# Reading a Mixed Surface: A Small Binder on Ribosomal Protein L27

The site considered here poses a mixed chemical problem. One stretch of the target, from Val10 to Lys20, offers exposed backbone, two small residues (Ala17 and Gly18) and the positive charge of Arg13. Beside it lie greasy Leu69, the aromatic rings of Tyr73 and Trp116, and a chain end, Leu121 to Asn124, that alternates between greasy and polar side chains. A binder must satisfy the polar groups, cover the greasy ones and avoid crowding the small ones, all with one compact surface.

The target is ribosomal protein L27 from Hamiltosporidium, a component of the large ribosomal subunit; the chain used may be one domain of it.

Target sequence: MIFKKNMFVVMTRGRFAGCKATVIKADENSDRVVVAGIAKVPKFSDKEEKVLKKRMNVFVKKINKIHLLATRYKGDTGISNINFDGAFESPASKKTAVMQVTKVFETALINKKVPWLFQKLDLN

The binder is a 68-residue miniprotein that meets this site mainly through three strands, with help from its second helix.

Starting design: DRERLREVLEELRALARAPDFNLAALKRFARRNSRFIKSAQIDYEAGAVYVVVREGGDNVNYRYPMRQ

In the starting model, the binder's Asp43 hydrogen-bonded to the target's Tyr73 and Trp116, Asp58 formed a salt bridge with Arg13, and Asn59 and Asn61 bonded to the backbone between Met11 and Gly14. Leu26, Lys27 and Ala40 packed against Leu123. Every structure and every outcome described below came from calculation; nobody has tested these proteins at the bench.

## The chain end and the Arg13–Gly14 loop

The first mutant combined two mutations, Gln41Met in the first strand and Asn59Tyr in the third. It was predicted to bind far worse than the starting design, which remained the current lead. Gln41 had packed on the target's Leu121, while Asn59 had paired with Gly14 through its backbone and also bonded to that residue's backbone through its side chain. The model found no dependable placement for the mutant, so its new contacts cannot be read. Tyrosine's bulk may have suited the loop poorly, but the two mutations cannot be separated here.

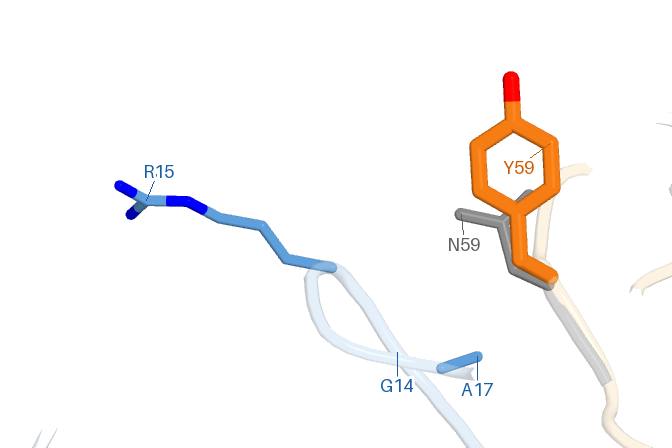
Close-up of Asn59Tyr laid onto the earlier design's pose, with the old side chain in gray, the new one in orange and the target's Gly14, Arg15 and Ala17 in blue. The close-ups each come from a single predicted structure, whose polar contacts are dashed; the description keeps to bonds found in a majority of the models.

The next mutant carried Leu26Met, in the second helix. Predicted binding was far weaker, and the current lead stayed in place. Leu26 had packed on the target's Leu123. Methionine is also greasy and of similar size, so the lost contact does not readily explain so large a drop, and the mutant's uncertain placement offers no further clue.

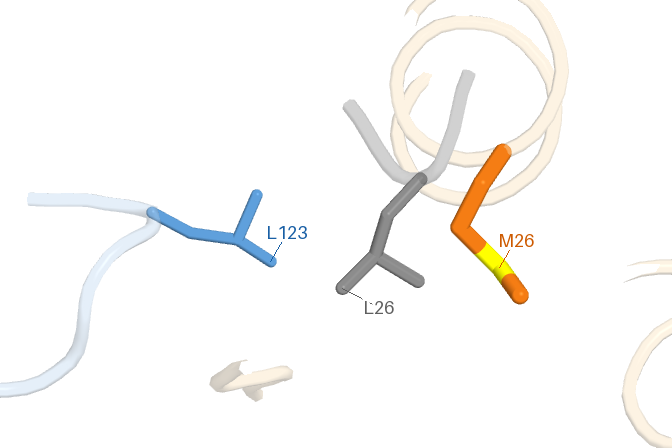
Close-up of Leu26Met laid onto the earlier design's pose, beside the target's Leu123.

Asp58Met, in the third strand, came next. This mutation was predicted to be severely harmful, and it was not kept. Asp58 had formed a salt bridge with the target's Arg13, and its side chain had hydrogen-bonded to the backbone of Gly14. Methionine has no charge with which to answer arginine's, which probably contributed, although no trustworthy pose was available to show what replaced those contacts.

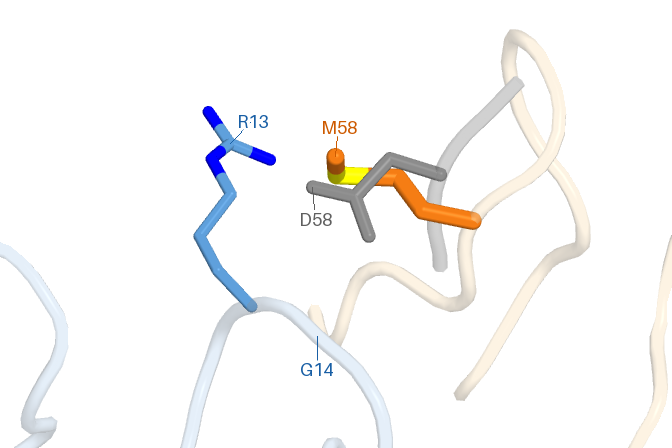
Close-up of Asp58Met, with the target's Arg13 and Gly14.

Gln41Met was then examined by itself. It was expected to reduce affinity greatly, so the starting design was still the current lead. The original glutamine had packed on the target's Leu121, a contact that a greasy methionine might be thought to favor. The model could not place this mutant with confidence, and the known contacts leave the result unexplained.

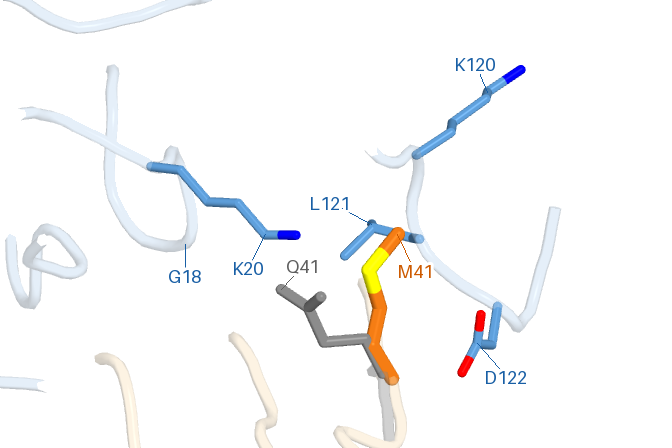
Close-up of Gln41Met laid onto the earlier design's pose, near the target's Gly18, Lys20, Lys120, Leu121 and Asp122.

## The middle of the first strand

Ile42Ser changed a residue between two that touched the target. The mutant was predicted to bind far worse and was set aside. Ile42 itself had made no steady contact with the target, so no lost interaction accounts for this. Replacing a greasy side chain with a small polar one may have disturbed the binder's own packing, but that remains an inference, since the mutant's pose was unreliable.

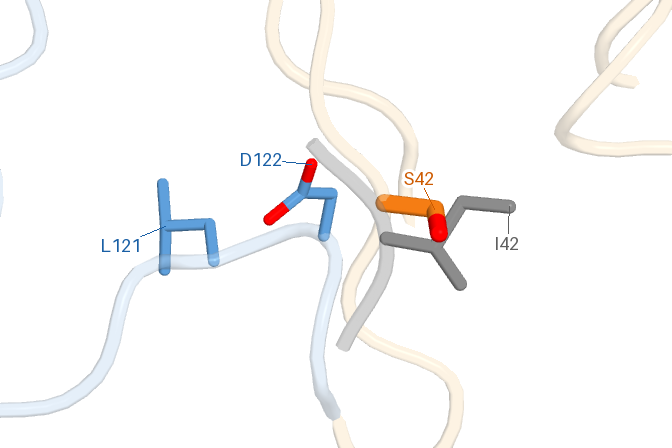
Close-up of Ile42Ser, with the target's Leu121 and Asp122.

Asp43Ile affected the neighboring position. Here too predicted binding was far weaker, and the current lead did not change. Asp43 had hydrogen-bonded to the target's Tyr73 and Trp116 and had packed on Tyr73. Isoleucine's side chain cannot form hydrogen bonds, a likely reason for the loss, though the model settled on no clear arrangement for the mutant.

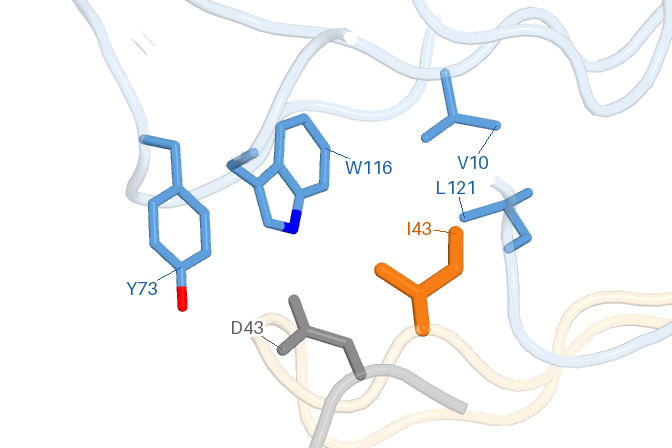
Close-up of Asp43Ile, with the target's Val10, Tyr73, Trp116 and Leu121.

## The third strand, from Thr12 to Gly14

Asn59Val returned to the position beside the target's Gly14. It was predicted to be strongly harmful, and the lead was retained. Asn59 had bonded to Gly14 through both its backbone and its side chain. Valine cannot supply the polar side-chain contact, which may have mattered, but whether the backbone pairing survived is unknown because the predicted pose was too uncertain.

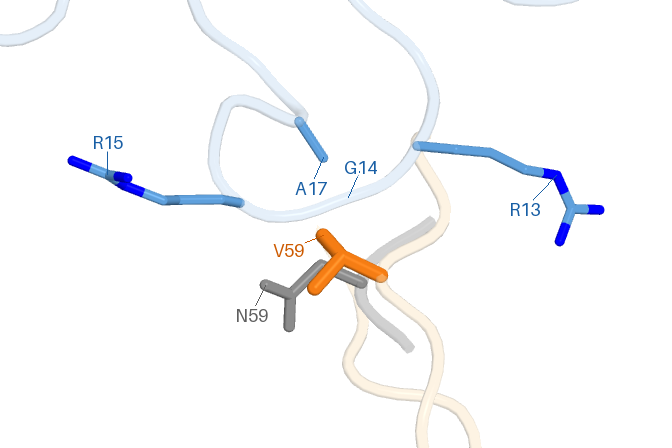
Close-up of Asn59Val laid onto the earlier design's pose, near the target's Arg13, Gly14, Arg15 and Ala17.

Asn61Ala lay two residues farther along the same strand. This mutant was predicted to bind far better and became the current lead. Asn61 had bonded through its side chain to the backbone of the target's Met11, paired with Thr12 through its backbone, and packed on Thr12, Ala17 and Gly18. Ala61 kept the backbone pairing and the packing on Thr12, but lost the rest. Elsewhere, Ala40 gained a backbone pairing with Leu123 and Tyr50 gained packing on Leu121, while Val52 lost its contact with Ala17, and Asp58 and Asn59 lost their side-chain bonds to Gly14's backbone. A smaller, less polar side chain may simply have fitted better beside these small target residues.

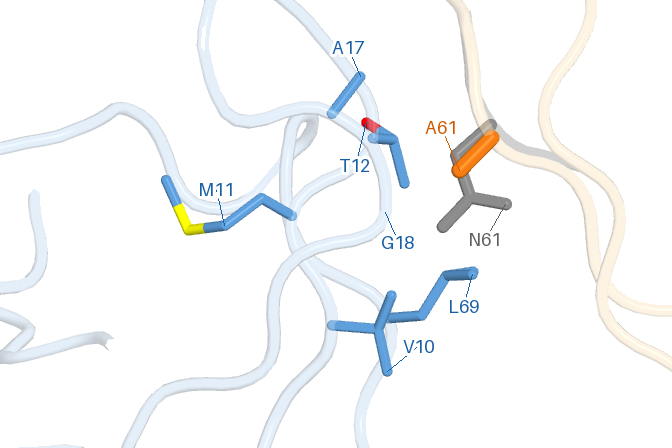
Close-up of Asn61Ala, with the target's Val10, Met11, Thr12, Ala17, Gly18 and Leu69.

Gln41Met and Asp58Met were then introduced together on the Ala61 lead. The pair was expected to enhance affinity, and this mutant was carried forward. Met41 packed on the target's Leu121, just as Gln41 had. Asp58 no longer had a steady target contact in the Ala61 lead, whereas Met58 packed on Arg13, perhaps through the greasy part of that long side chain. Each mutation had looked harmful alone when Asn61 was present; neither was tested alone with Ala61, so the gain belongs to the pair.

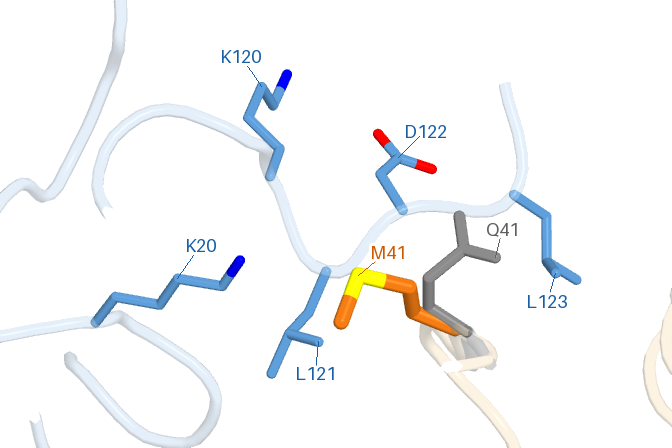
Close-up of Gln41Met, with the target's Lys20, Lys120, Leu121, Asp122 and Leu123.

## Across the three strands

Ser39Lys sat near the start of the first strand. It was predicted to be harmless, with binding about the same, and the current lead was kept. Ser39's side chain had hydrogen-bonded to the backbone of the target's Leu121, and Lys39 made no steady target contact. That single bond therefore appeared to count for little in the prediction.

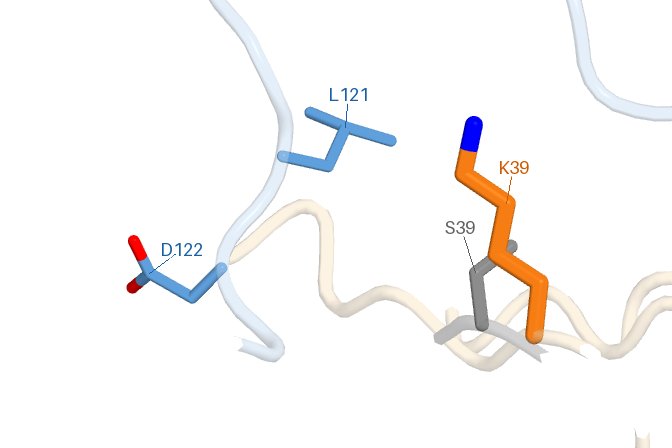
Close-up of Ser39Lys, with the target's Leu121 and Asp122.

Ala61Glu revisited the third strand. Predicted binding became far weaker, and Ala61 was retained. The alanine had paired with the target's Thr12 through its backbone and packed on the same residue. Glutamate is larger and charged, and was probably a poor fit in this close setting; no reliable pose showed where it would go.

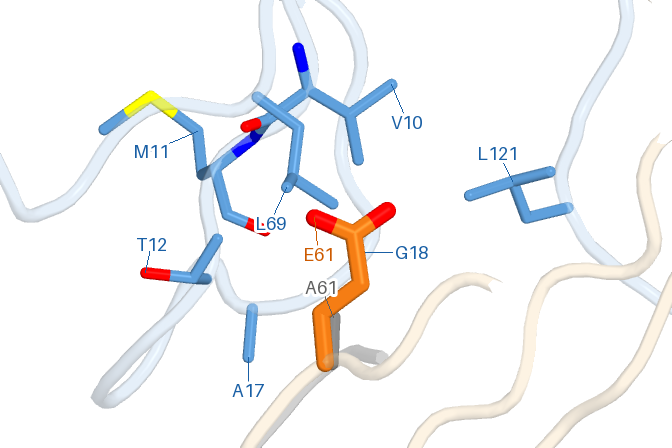
Close-up of Ala61Glu laid onto the earlier design's pose, near the target's Val10, Met11, Thr12, Ala17, Gly18, Leu69 and Leu121.

Leu23Glu, in the second helix, and Val52Ala, in the second strand, were made together. This mutant was predicted to bind worse, and neither mutation was kept. Leu23 had only grazed the target's Leu123, and Glu23 did not hold even that contact. Val52 had packed on Ala17, while Ala52 made only slight contact with Ala17 and Gly18. Met41 gained packing on Lys20 and Ala61 on Ala17, but Ala40 lost its backbone pairing with Leu123. Reduced greasy contact may have contributed, without showing which mutation was responsible.

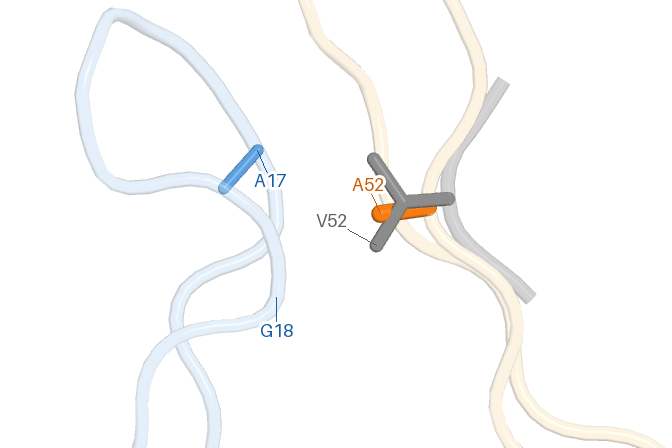
Close-up of Val52Ala, with the target's Ala17 and Gly18.

Asp43Ser replaced the acidic residue facing the target's aromatic pair. The mutation was predicted to be highly damaging, so Asp43 stayed. The aspartate had hydrogen-bonded to Tyr73 and Trp116 and packed on Tyr73. Serine is still polar, but it is shorter and uncharged, which may explain why it was a poor substitute; the mutant's own contacts could not be resolved.

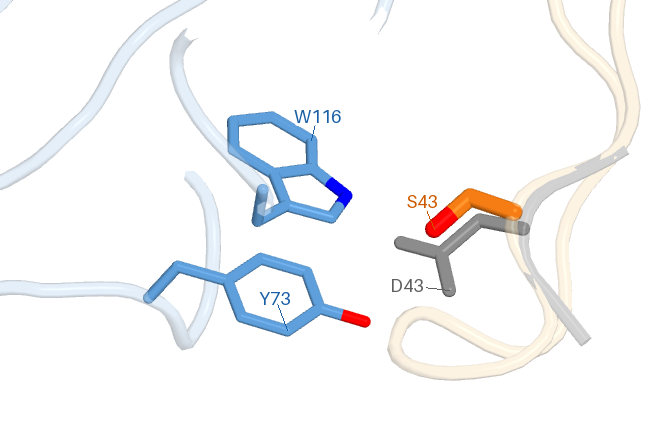
Close-up of Asp43Ser laid onto the earlier design's pose, beside the target's Tyr73 and Trp116.

## The strand edge facing Asp122

Ala40His altered the first strand where it ran beside the target's chain end. It was predicted to bind better and became the current lead. Ala40 had paired with Leu123 through its backbone and packed on it; His40 instead paired with and packed on Asp122. Ala30 and Ile37 gained backbone hydrogen bonds to Asn124, and Ile37 also packed there. In exchange, Leu26 lost its packing on Leu123 and Tyr50 its packing on Leu121. Histidine is polar and can carry a positive charge, which may suit the acidic Asp122.

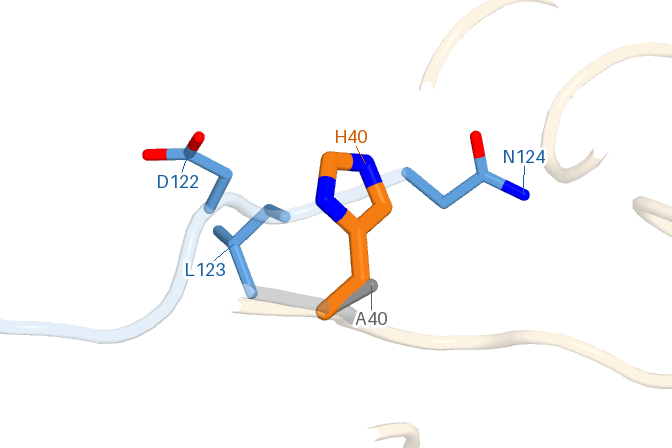
Close-up of Ala40His, with the target's Asp122, Leu123 and Asn124.

## Val52, Ser39 and Arg63

Leu23Glu was next paired with Val52Ile. The double mutant was predicted to bind far worse and was dropped. Leu23 had touched the target's Asp122 only lightly, while Val52 had packed on Ala17. Isoleucine's extra bulk may have crowded that small residue, but the accompanying charge change and the lack of a dependable pose prevent a firm assignment.

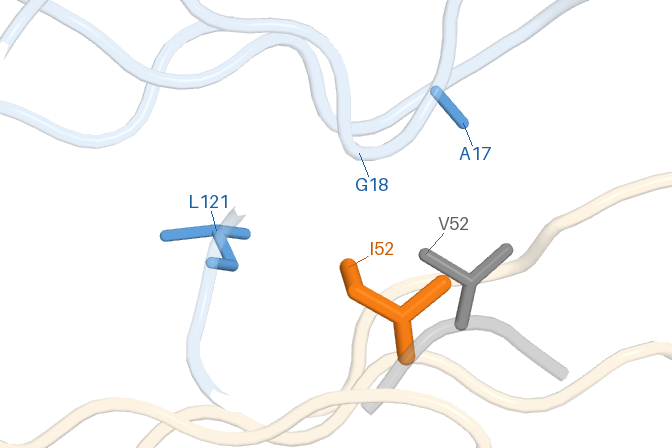
Close-up of Val52Ile, with the target's Ala17, Gly18 and Leu121.

Ser39His and Arg63Met were also combined. Together they were expected to reduce affinity severely, leaving the His40 design as the lead. Ser39 had packed on the target's Leu121 and Leu123; Arg63 had packed on Leu69 and bonded through its side chain to the backbone of Ala70. Methionine cannot replace arginine's polar contact, a plausible part of the loss, but the mutant's placement was unclear and the two effects remain entangled.

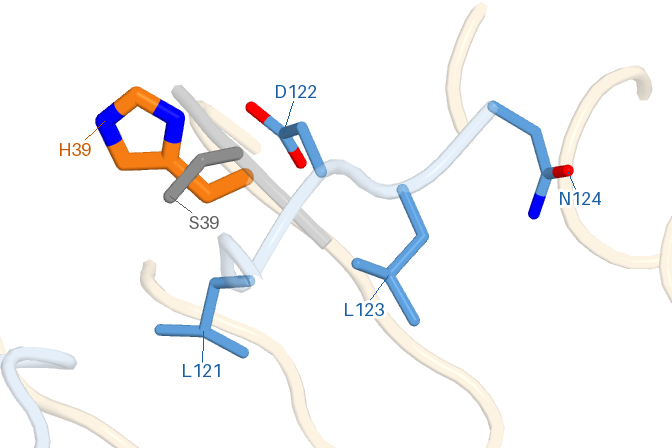
Close-up of Ser39His, with the target's Leu121, Asp122, Leu123 and Asn124.

The best design overall was therefore the one carrying Ala40His, Gln41Met, Asp58Met and Asn61Ala. It was predicted to bind far better than the starting design.

Final design: DRERLREVLEELRALARAPDFNLAALKRFARRNSRFIKSHMIDYEAGAVYVVVREGGMNVAYRYPMRQ

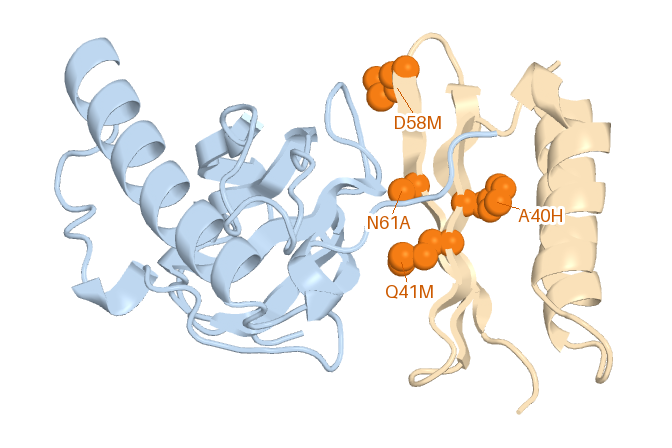
The whole final complex, with the target in pale blue, the binder in pale orange and the side chains that differ from the start as orange spheres.

## What this target wants from a binder

The predictions favor a binder that matches each part of this surface separately. Facing the target's Tyr73 and Trp116, they favor keeping an acid at position 43: neither a greasy nor a small polar replacement served. Beside Thr12, position 61 favors a small, uncharged side chain; alanine was preferred to asparagine, and glutamate was strongly disfavored. Next to Gly14, asparagine at 59 was the safest choice, although the improved designs kept its backbone pairing without its side-chain bond.

Along the chain end, histidine at 40 suited Asp122, while position 39 tolerated lysine. Methionines at 41 and 58 were favored together once Ala61 was present, but each was disfavored alone beside Asn61. That is a useful warning: a mutation's predicted value can depend on its surroundings.

Valine at 52, against Ala17, and arginine at 63, near Leu69 and Ala70, also seem worth keeping, though their replacements were tested only alongside other mutations. Leu26 and Ile42 are best left alone as well, even though contacts do not fully explain why. Above all, the predictions advise against placing bulk or charge beside Thr12, or giving up the acid that faces the aromatic pair.